# Shaping a nanobody against a MoaD/ThiS family protein

A loop tyrosine marks the binding site on this target, a MoaD/ThiS family protein. The site also takes in strands bearing both hydrophobic and charged side chains, and a tail rich in proline and glycine.

Target sequence: MPRVRFRFYLTAREVIGSKEVEVEPPGPTLGEALAALRERLGEKSRVVFDGDGSLKAHYTLIMDGEVIRLPRGLSREIPDGAVIDVLPPVGGG

Starting nanobody: QLQLVESGGGLVQAGGSMRLSCAASRNINNLIVGWHRQAPGKQRELVAKILRDYTDYADSVKGRFTISRDNTKNTVYLQMNSLKVEDTAVYYCAALDYRERESYWGQGTQVTVSS

The two are predicted to dock like this:
Amino acid sequence: MPRVRFRFYLTAREVIGSKEVEVEPPGPTLGEALAALRERLGEKSRVVFDGDGSLKAHYTLIMDGEVIRLPRGLSREIPDGAVIDVLPPVGGG
Amino acid sequence: QLQLVESGGGLVQAGGSMRLSCAASRNINNLIVGWHRQAPGKQRELVAKILRDYTDYADSVKGRFTISRDNTKNTVYLQMNSLKVEDTAVYYCAALDYRERESYWGQGTQVTVSS
């Protein structure tokens, strides 16, 4: 099972209160890692996820310096030790 | 379009220090700007990155390297202290405009640490 580290930026970091959260999802996909993150964050998960469990609109996930396209990227296998940046939208408006 | 120009690389003895600069052609405050390195025969790896005041470092450089920015010059720096032979690599400045899903890379600068 991969160990996946989610790093938070901007308002997400402030609300979650931590630079990163590590999860060990039951399977290798990004979707499984995100589900594990949602569970780990509990009530704070609302800063990142909508009530249906999907990532909030305009949030961006980055791995290895590249944006992961969603929803297609949910089936992407994530290597052990991966670091995924979780970025809320900037410039809000 | 964003252009990135690295400078500051060269030869340095182990234990020494070096500062790399990455000059950007426009404001980069809302971009993720990072330094990556690639040693011979190895995969390119992230060394450090900065978004506004948020910084992150690879475990191998924590405590030795510092990333910073000067927004008046649209420039990001990598201060490298206590350099080791294993820090020898080509160092690349990269910026990611994650709203537009655009990545920009500099040409790279060689850093060689001799014992």
């Amino acid at each position: 099972m991969p160990r996946v580290r989610f790093r938070f930026y901007l308002t997400a970091r402030e609300v979650i209160g931590s630079k990163e959260v590590e999860v060990e999802p039951p399977g290798p996909t990004l979707g499984e890692a995100l589900a594990a993150l949602r569970e780990r964050l509990g009530e704070k998960s609302r800063v990142v996820f909508d009530g249906d469990g999907s990532l909030k609109a305009h949030y961006t996930l980055i791995m290895d310096g590249e944006v992961i396209r969603l929803p297609r990227g949910l089936s992407r296998e994530i290597p052990d030790g991966a670091v995924i940046d979780v970025l809320p939208p900037v410039g809000g408006g | 379009q964003l252009q990135l120009v690295e400078s500051g690389g060269g030869l340095v003895q182990a234990g020494g220090s070096m500062r790399l600069s990455c000059a950007a052609s426009r404001n980069i405050n809302n971009l993720i700007v990072g330094w990556h390195r690639q040693a011979p025969g190895k995969q390119r790896e992230l060394v450090a990155k900065i978004l506004r005041d948020y910084t992150d470092y690879a475990d191998s450089v924590k405590g030795r390297f510092t990333i910073s920015r000067d927004n008046t010059k649209n420039t990001v720096y990598l201060q490298m202290n206590s350099l080791k032979v294993e820090d020898t690599a080509v160092y690349y400045c990269a910026a990611l405009d994650y709203r537009e899903r655009e990545s920009y890379w500099g040409q790279g600068t060689q850093v060689t640490v001799s014992s």

Numbering runs sequentially along each chain, without an antibody scheme. All structures and changes in binding described here are computed, and none is confirmed by experiment.

In the starting model, the binder's CDR2 meets target R7, Y9, L10 and D85. Its CDR3 covers target T60, I62 and V67, and joins CDR1 against target L87 and V90. Each candidate is made from the running best, initially this design.

## 1. N30D/L96F

Does N30D/L96F bind more tightly than the running best? No, it is predicted to bind less tightly.

Binder N30, in CDR1, rests on target V90, while L96, in CDR3, lies against target I62 and V67. The candidate has no reliable pose, so the loss cannot be traced to either the new charge or the larger ring. The starting design stays.

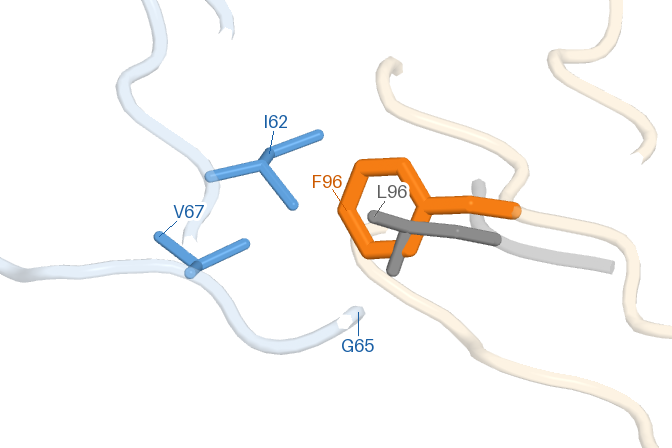
L96F near target I62, G65 and V67, with the old side chain gray, the new one orange and target residues blue. In every panel, a dashed line is a polar contact in that particular model; the description keeps to bonds found in a majority of the models.

## 2. Y98L/R101Y

Is Y98L/R101Y beneficial, detrimental or neutral? Detrimental, by prediction.

Both positions are in CDR3. Binder Y98 spans target T60, I62, L87 and V90 and hydrogen-bonds to the backbone of P88. Binder R101 touches target V67, near the like charge of R69. Leucine may cover the hydrophobic surface poorly, but the new contacts are uncertain. Neither replacement is kept.

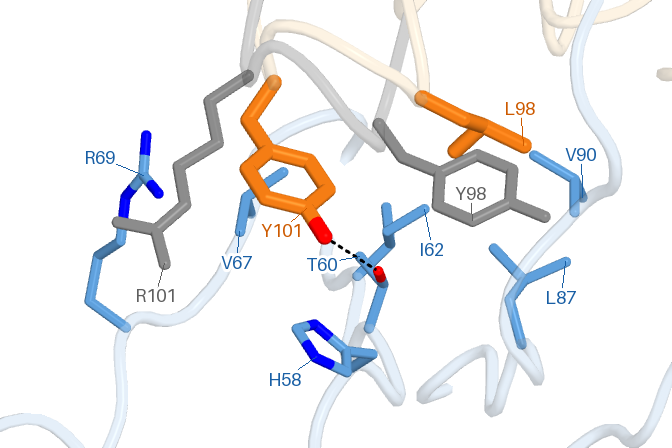
Y98L/R101Y with target T60, I62, V67, R69, L87 and V90.

## 3. D56I/L96H

Does D56I/L96H retain, exceed or fall short of the running best's binding? It is predicted to fall far short.

In CDR2, binder D56 forms salt bridges with target R7 and K19 and a hydrogen bond to Y9. An isoleucine side chain can do neither, and histidine at binder 96 brings polarity to a hydrophobic contact. Either could matter in this candidate, which cannot be placed with confidence and is dropped.

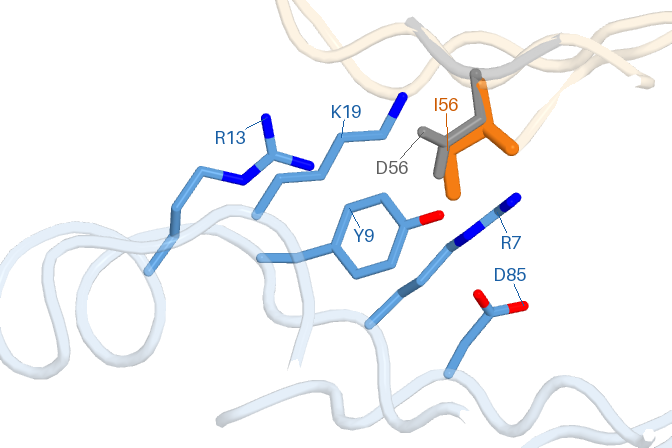
D56I laid onto the earlier design's pose, beside target R7, Y9, K19 and D85.

## 4. I32Y/Y98I/R101V

Would I32Y/Y98I/R101V make this a poorer binder? Yes, a poorer one is expected.

Binder I32, in CDR1, touches target L87. The candidate enlarges that side chain while shrinking those at 98 and 101 in CDR3, removing the ring that lies across target I62, L87 and V90. No dependable pose emerges to help separate these effects, and the starting design remains.

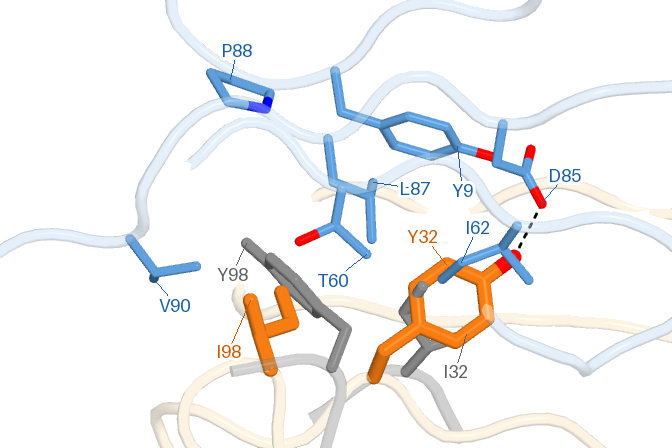
Y98I and I32Y among target T60, I62, D85, L87 and V90.

## 5. I32Y/R99G/S103M

Is binding stronger or weaker with I32Y/R99G/S103M? Much stronger, as modelled.

Where binder I32 reached only target L87, Y32 also lies against I62 and D85 and hydrogen-bonds to D85. Tyrosine seems suited to this meeting of hydrophobic surface and carboxylate. In CDR3, G99 gives up the arginine's contact with target V90, and M103 settles on target G65, which serine only grazed.

The pose shifts, drawing binder Y98 off target T60 and L87. I32Y also appears in the losing fourth candidate, so its companions matter. All three replacements carry forward.

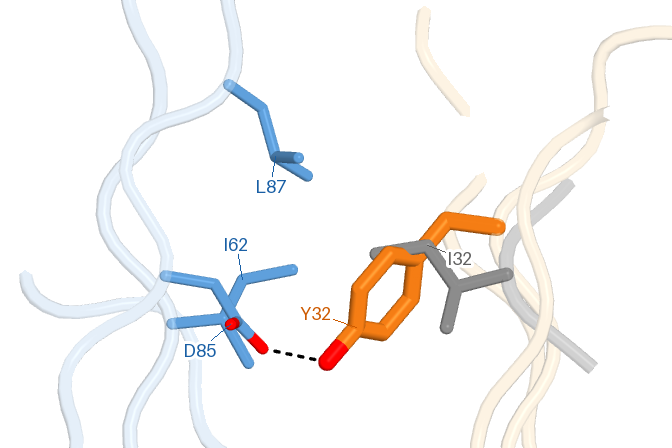
I32Y with target I62, D85 and L87.

## 6. R101D/M103Y

Does R101D/M103Y hurt binding? Yes, the predicted harm is large.

In the running best, binder R101 touches target H58 and forms hydrogen bonds with A57 and R69, while binder M103 sits on target G65. The candidate docks differently: its D101 pairs with target R13, and its Y103 lies on target V90 and G91. These contacts apparently fail to repay moving CDR3 from its old seat. Both replacements are discarded.

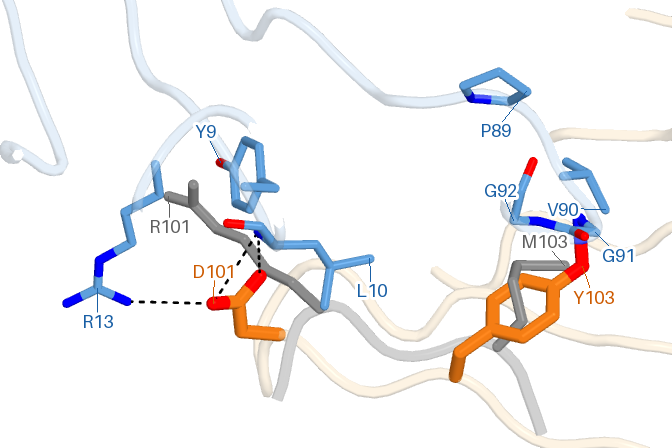
R101D/M103Y, with the old binder laid onto the new pose, near target Y9, L10, R13, V90 and G91.

## 7. R52V/Y98F

Does R52V/Y98F bind more tightly than the running best? Yes, tighter binding is predicted.

Binder Y98 touches only target V90 at this stage, whereas F98 reaches Y9, L10, L87 and P88 as well. Without a hydroxyl, the ring may settle more easily among nonpolar groups. In CDR2, V52 meets target Y9, where arginine met L10.

A shift in pose brings the binder's framework residues H36 and L46 onto target G65, though binder Y32 loses its hydrogen bond to target D85. The two replacements are kept and share the credit.

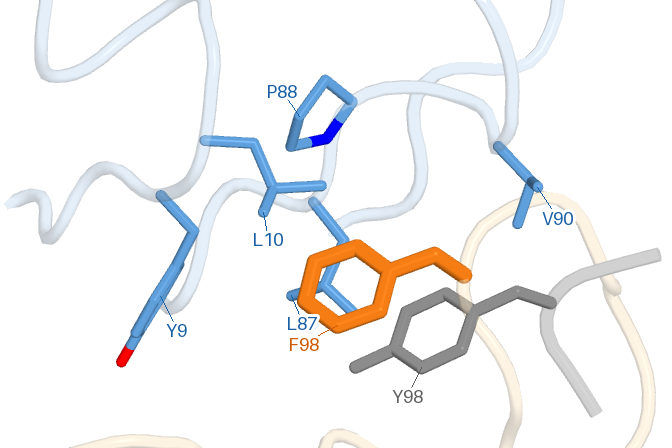
Y98F, with the old binder laid onto the new pose, among target Y9, L10, L87, P88 and V90.

## 8. Y32E/D53G

Which word fits Y32E/D53G: beneficial, detrimental or neutral? Strongly detrimental, as computed.

Binder Y32 now rests on target I62, and D53, in CDR2, forms salt bridges with target R13 and K19. Glycine cannot make those bridges, and glutamate probably suits neither the hydrophobic contact nor nearby target D85. The candidate's placement is unresolved, and it is set aside.

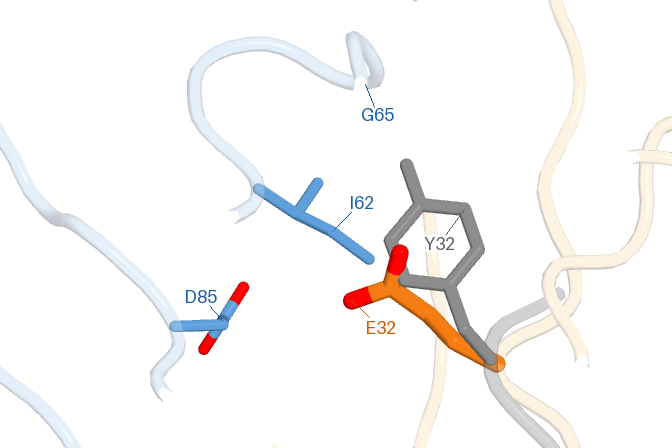
Y32E laid onto the earlier design's pose, near target I62, G65 and D85.

## 9. F98Y/E102R

Does F98Y/E102R match, exceed or fall short of the running best? Its predicted binding falls far short.

With the hydroxyl restored, binder 98 exchanges its broad seat for just target P89 and V90. Reversing the charge at binder 102, also in CDR3, removes a salt bridge to target R69 and leaves no lasting contact. The pose shifts, and binder Y32 regains target D85 while framework contacts are lost. F98 and E102 stay.

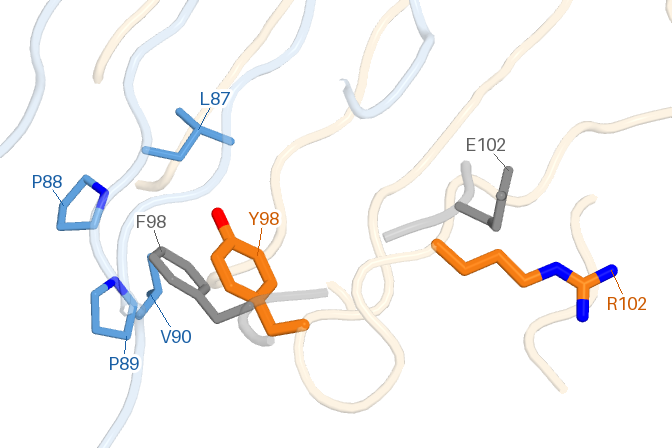
F98Y/E102R, with the old binder laid onto the new pose, beside target L87, P88, P89 and V90.

## 10. K49R/D56W

With K49R/D56W present, would the binder be poorer? Yes, far poorer by prediction.

These CDR2 residues complement charges on the target's strands: binder K49 pairs with target D85, and binder D56 with target R7. Arginine keeps the positive charge in a larger group, while tryptophan trades the negative charge for bulk. Disrupted pairing is a plausible cause, though no trustworthy pose confirms it. Neither is retained.

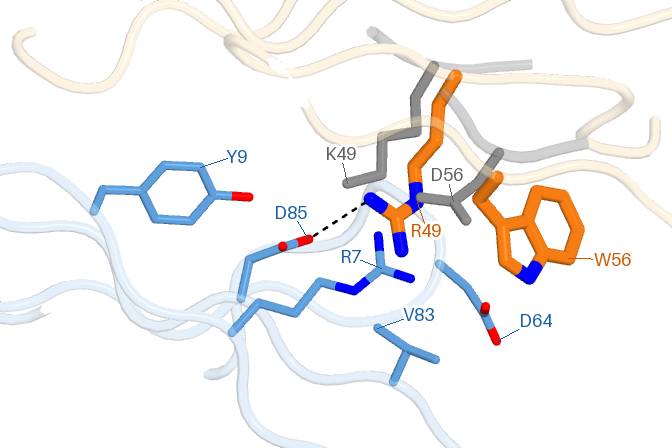
K49R/D56W near target R7, Y9 and D85.

## 11. Y54F/G99Y

Is Y54F/G99Y stronger or weaker in binding? Much weaker, in the model.

In CDR2, F54 keeps the tyrosine's contacts with target R7 and Y9 and adds K19. Binder G99 only brushes the target, whereas Y99 rests on target G92. Meanwhile binder F98 loses target Y9, L10 and P88. Bulk at 99 may disturb the neighbouring ring, although the missing hydroxyl at 54 could also contribute. The running best is unchanged.

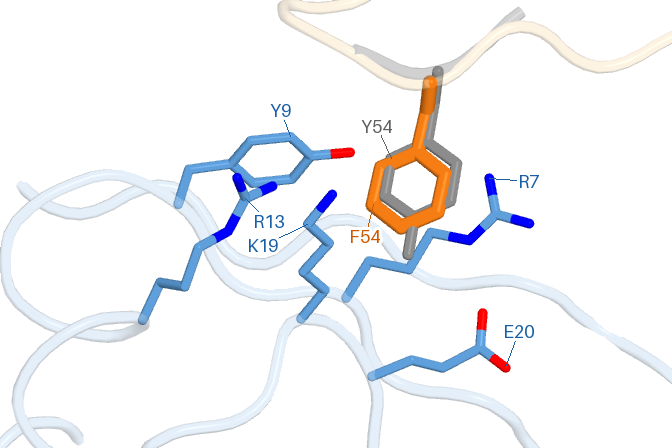
Y54F with target R7, Y9, R13 and K19.

## 12. L51H/D53N

Does L51H/D53N harm binding? Yes, it is predicted to.

Binder L51, in CDR2, lies against target Y9, D85 and L87. Histidine keeps Y9 and L87 and swaps D85 for V90, placing a polar ring in largely nonpolar surroundings. Neutral N53 in the binder loses the salt bridges to target R13 and K19, and framework contacts slip as the pose shifts. Either replacement could be responsible, and both are dropped.

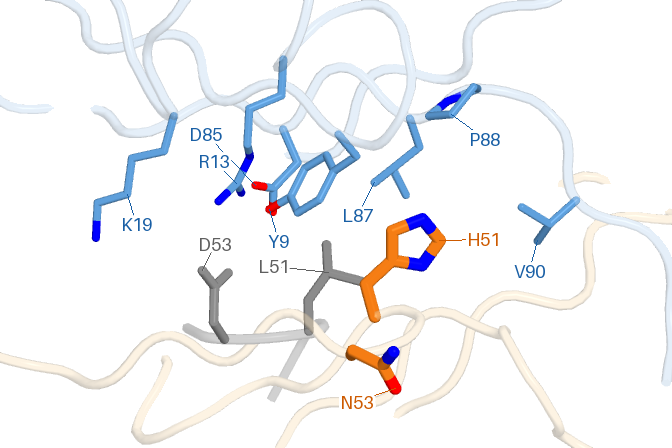
L51H/D53N among target Y9, R13, K19, D85, L87 and V90.

## 13. Y32T/L51V/M103Y

Does Y32T/L51V/M103Y hold the target more tightly than the running best? No, far less tightly, as computed.

Binder Y32 touches target I62, binder L51 touches target Y9, D85 and L87, and binder M103 now touches target V67. Threonine and valine may be too short to reach, and tyrosine at 103 may fit poorly, but the pose is too uncertain to say. None carries forward.

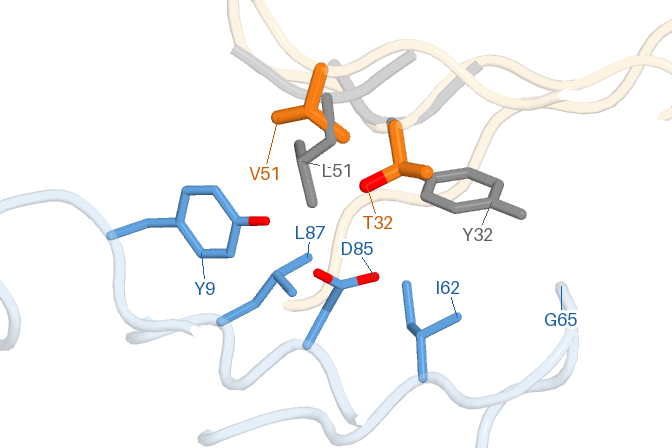
L51V and Y32T laid onto the earlier design's pose, near target Y9, I62, D85 and L87.

## 14. L51F/L96F

Is L51F/L96F beneficial, detrimental or neutral? Beneficial, according to the prediction.

Binder F51 keeps target Y9 and L87, leaves D85 and extends to P88 and V90. Binder F96 adds target T60 and V67 to the leucine's I62. The larger rings probably cover these surfaces more fully. As the pose shifts, binder Y32 recovers its hydrogen bond to target D85 and binder N30 returns to target V90, while some framework packing is lost.

L96F also belongs to the losing first candidate, so its value may depend on context. Both replacements join the running best.

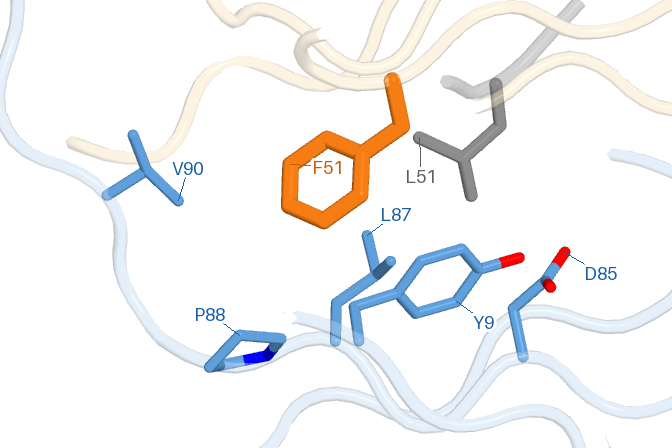
L51F with target Y9, D85, L87, P88 and V90.

## 15. N27Q/Y32D

Does N27Q/Y32D retain, exceed or fall short of the running best's binding? It is expected to fall far short.

Binder N27, in CDR1, only skims target G93, and Q27 makes no stable contact. The likelier cause is binder D32, which keeps target L87 but loses I62 and puts a negative charge beside target D85, where tyrosine made a hydrogen bond. The candidate is discarded.

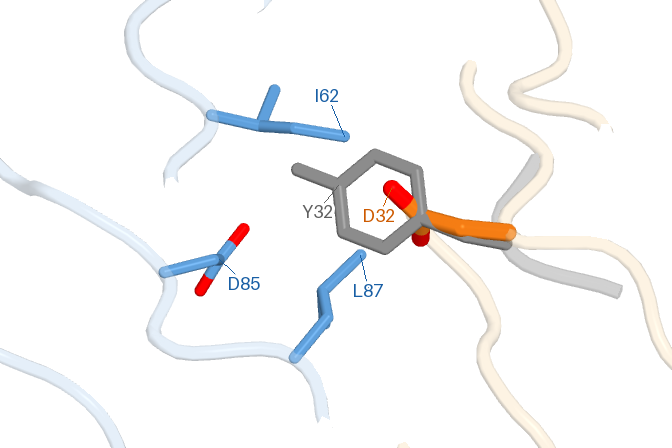
Y32D beside target I62, D85 and L87.

## 16. N29E/Y32I/F98Y

Would N29E/Y32I/F98Y leave a poorer binder? Yes, a much poorer one is predicted.

Binder N29, in CDR1, scarcely reaches target G93. The other replacements restore starting residues: isoleucine at 32 cannot hydrogen-bond to target D85, and tyrosine at 98 adds a hydroxyl to a ring lying on target L87, P89 and V90. Both are reasonable suspects, though the new contacts cannot be read reliably. The running best stands.

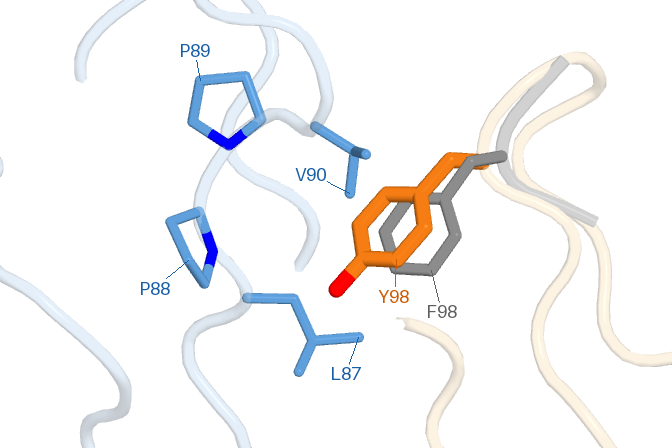
F98Y near target L87, P88, P89 and V90.

## 17. N29D/F51I/R101T

Is binding stronger or weaker with N29D/F51I/R101T? Weaker, as modelled.

Binder D29 finds no steady partner at the edge of the site. Binder I51 holds target Y9 and L87 but no longer reaches P88 or V90. Binder T101 keeps the backbone hydrogen bond to target R69 and removes a like charge near it, yet loses the hydrogen bond to target T60. The pose shifts, parting binder Y32 from target D85. These losses probably outweigh the eased repulsion, and the candidate is dropped.

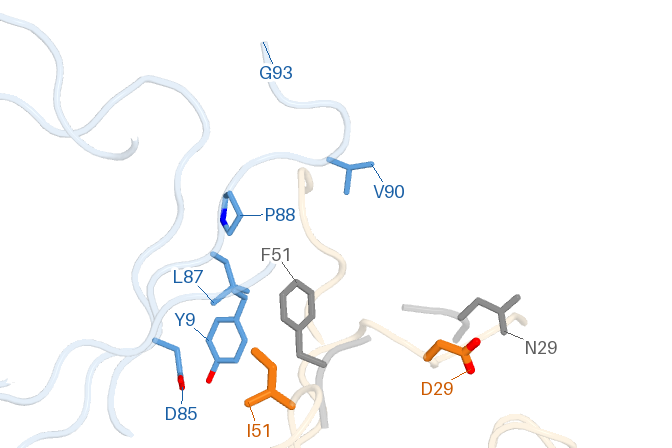
F51I and N29D with target Y9, L87, P88, V90 and G93.

## The resulting design

The overall best is candidate 14, which carries I32Y/L51F/R52V/L96F/Y98F/R99G/S103M. It is predicted to bind far better than the starting design, through a confidently modelled interface.

Final sequence: QLQLVESGGGLVQAGGSMRLSCAASRNINNLYVGWHRQAPGKQRELVAKIFVDYTDYADSVKGRFTISRDNTKNTVYLQMNSLKVEDTAVYYCAAFDFGEREMYWGQGTQVTVSS

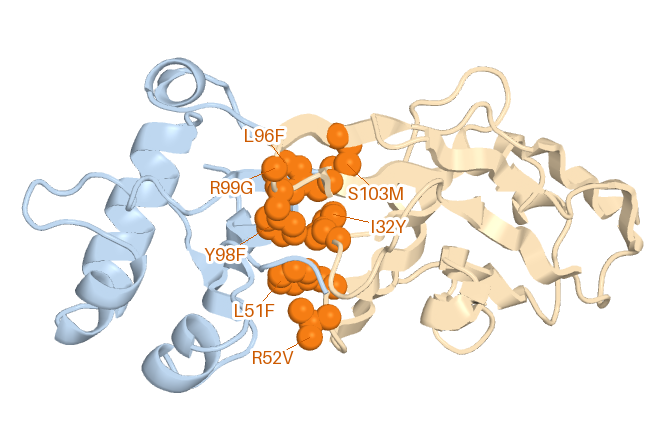
The whole final complex, with the target pale blue, the binder pale orange and side chains that differ from the start as orange spheres.

## What this target wants

The predictions favor aromatic cover for the target's hydrophobic surface: phenylalanine at binder 51 and 98 over target L87 to V90, and at binder 96 over target T60, I62 and V67. At binder 32 they favor tyrosine, which can lie on target I62 and L87 while hydrogen-bonding to D85.

Around this core they favor complementary charges, with binder K49 facing target D85, binder D56 facing target R7 and K19, and binder E102 facing target R69. Binder Y54 covers target Y9 and L10, binder R101 bonds to target T60, and binder M103 rests on target I62 and G65.

In the binder, the predictions discourage acidic or short side chains at 32, histidine or smaller aliphatic residues at 51, tyrosine at 98, 99 or 103, and loss of the acids at 53, 56 or 102. Every candidate combines replacements, so each preference is an inference about residues working together.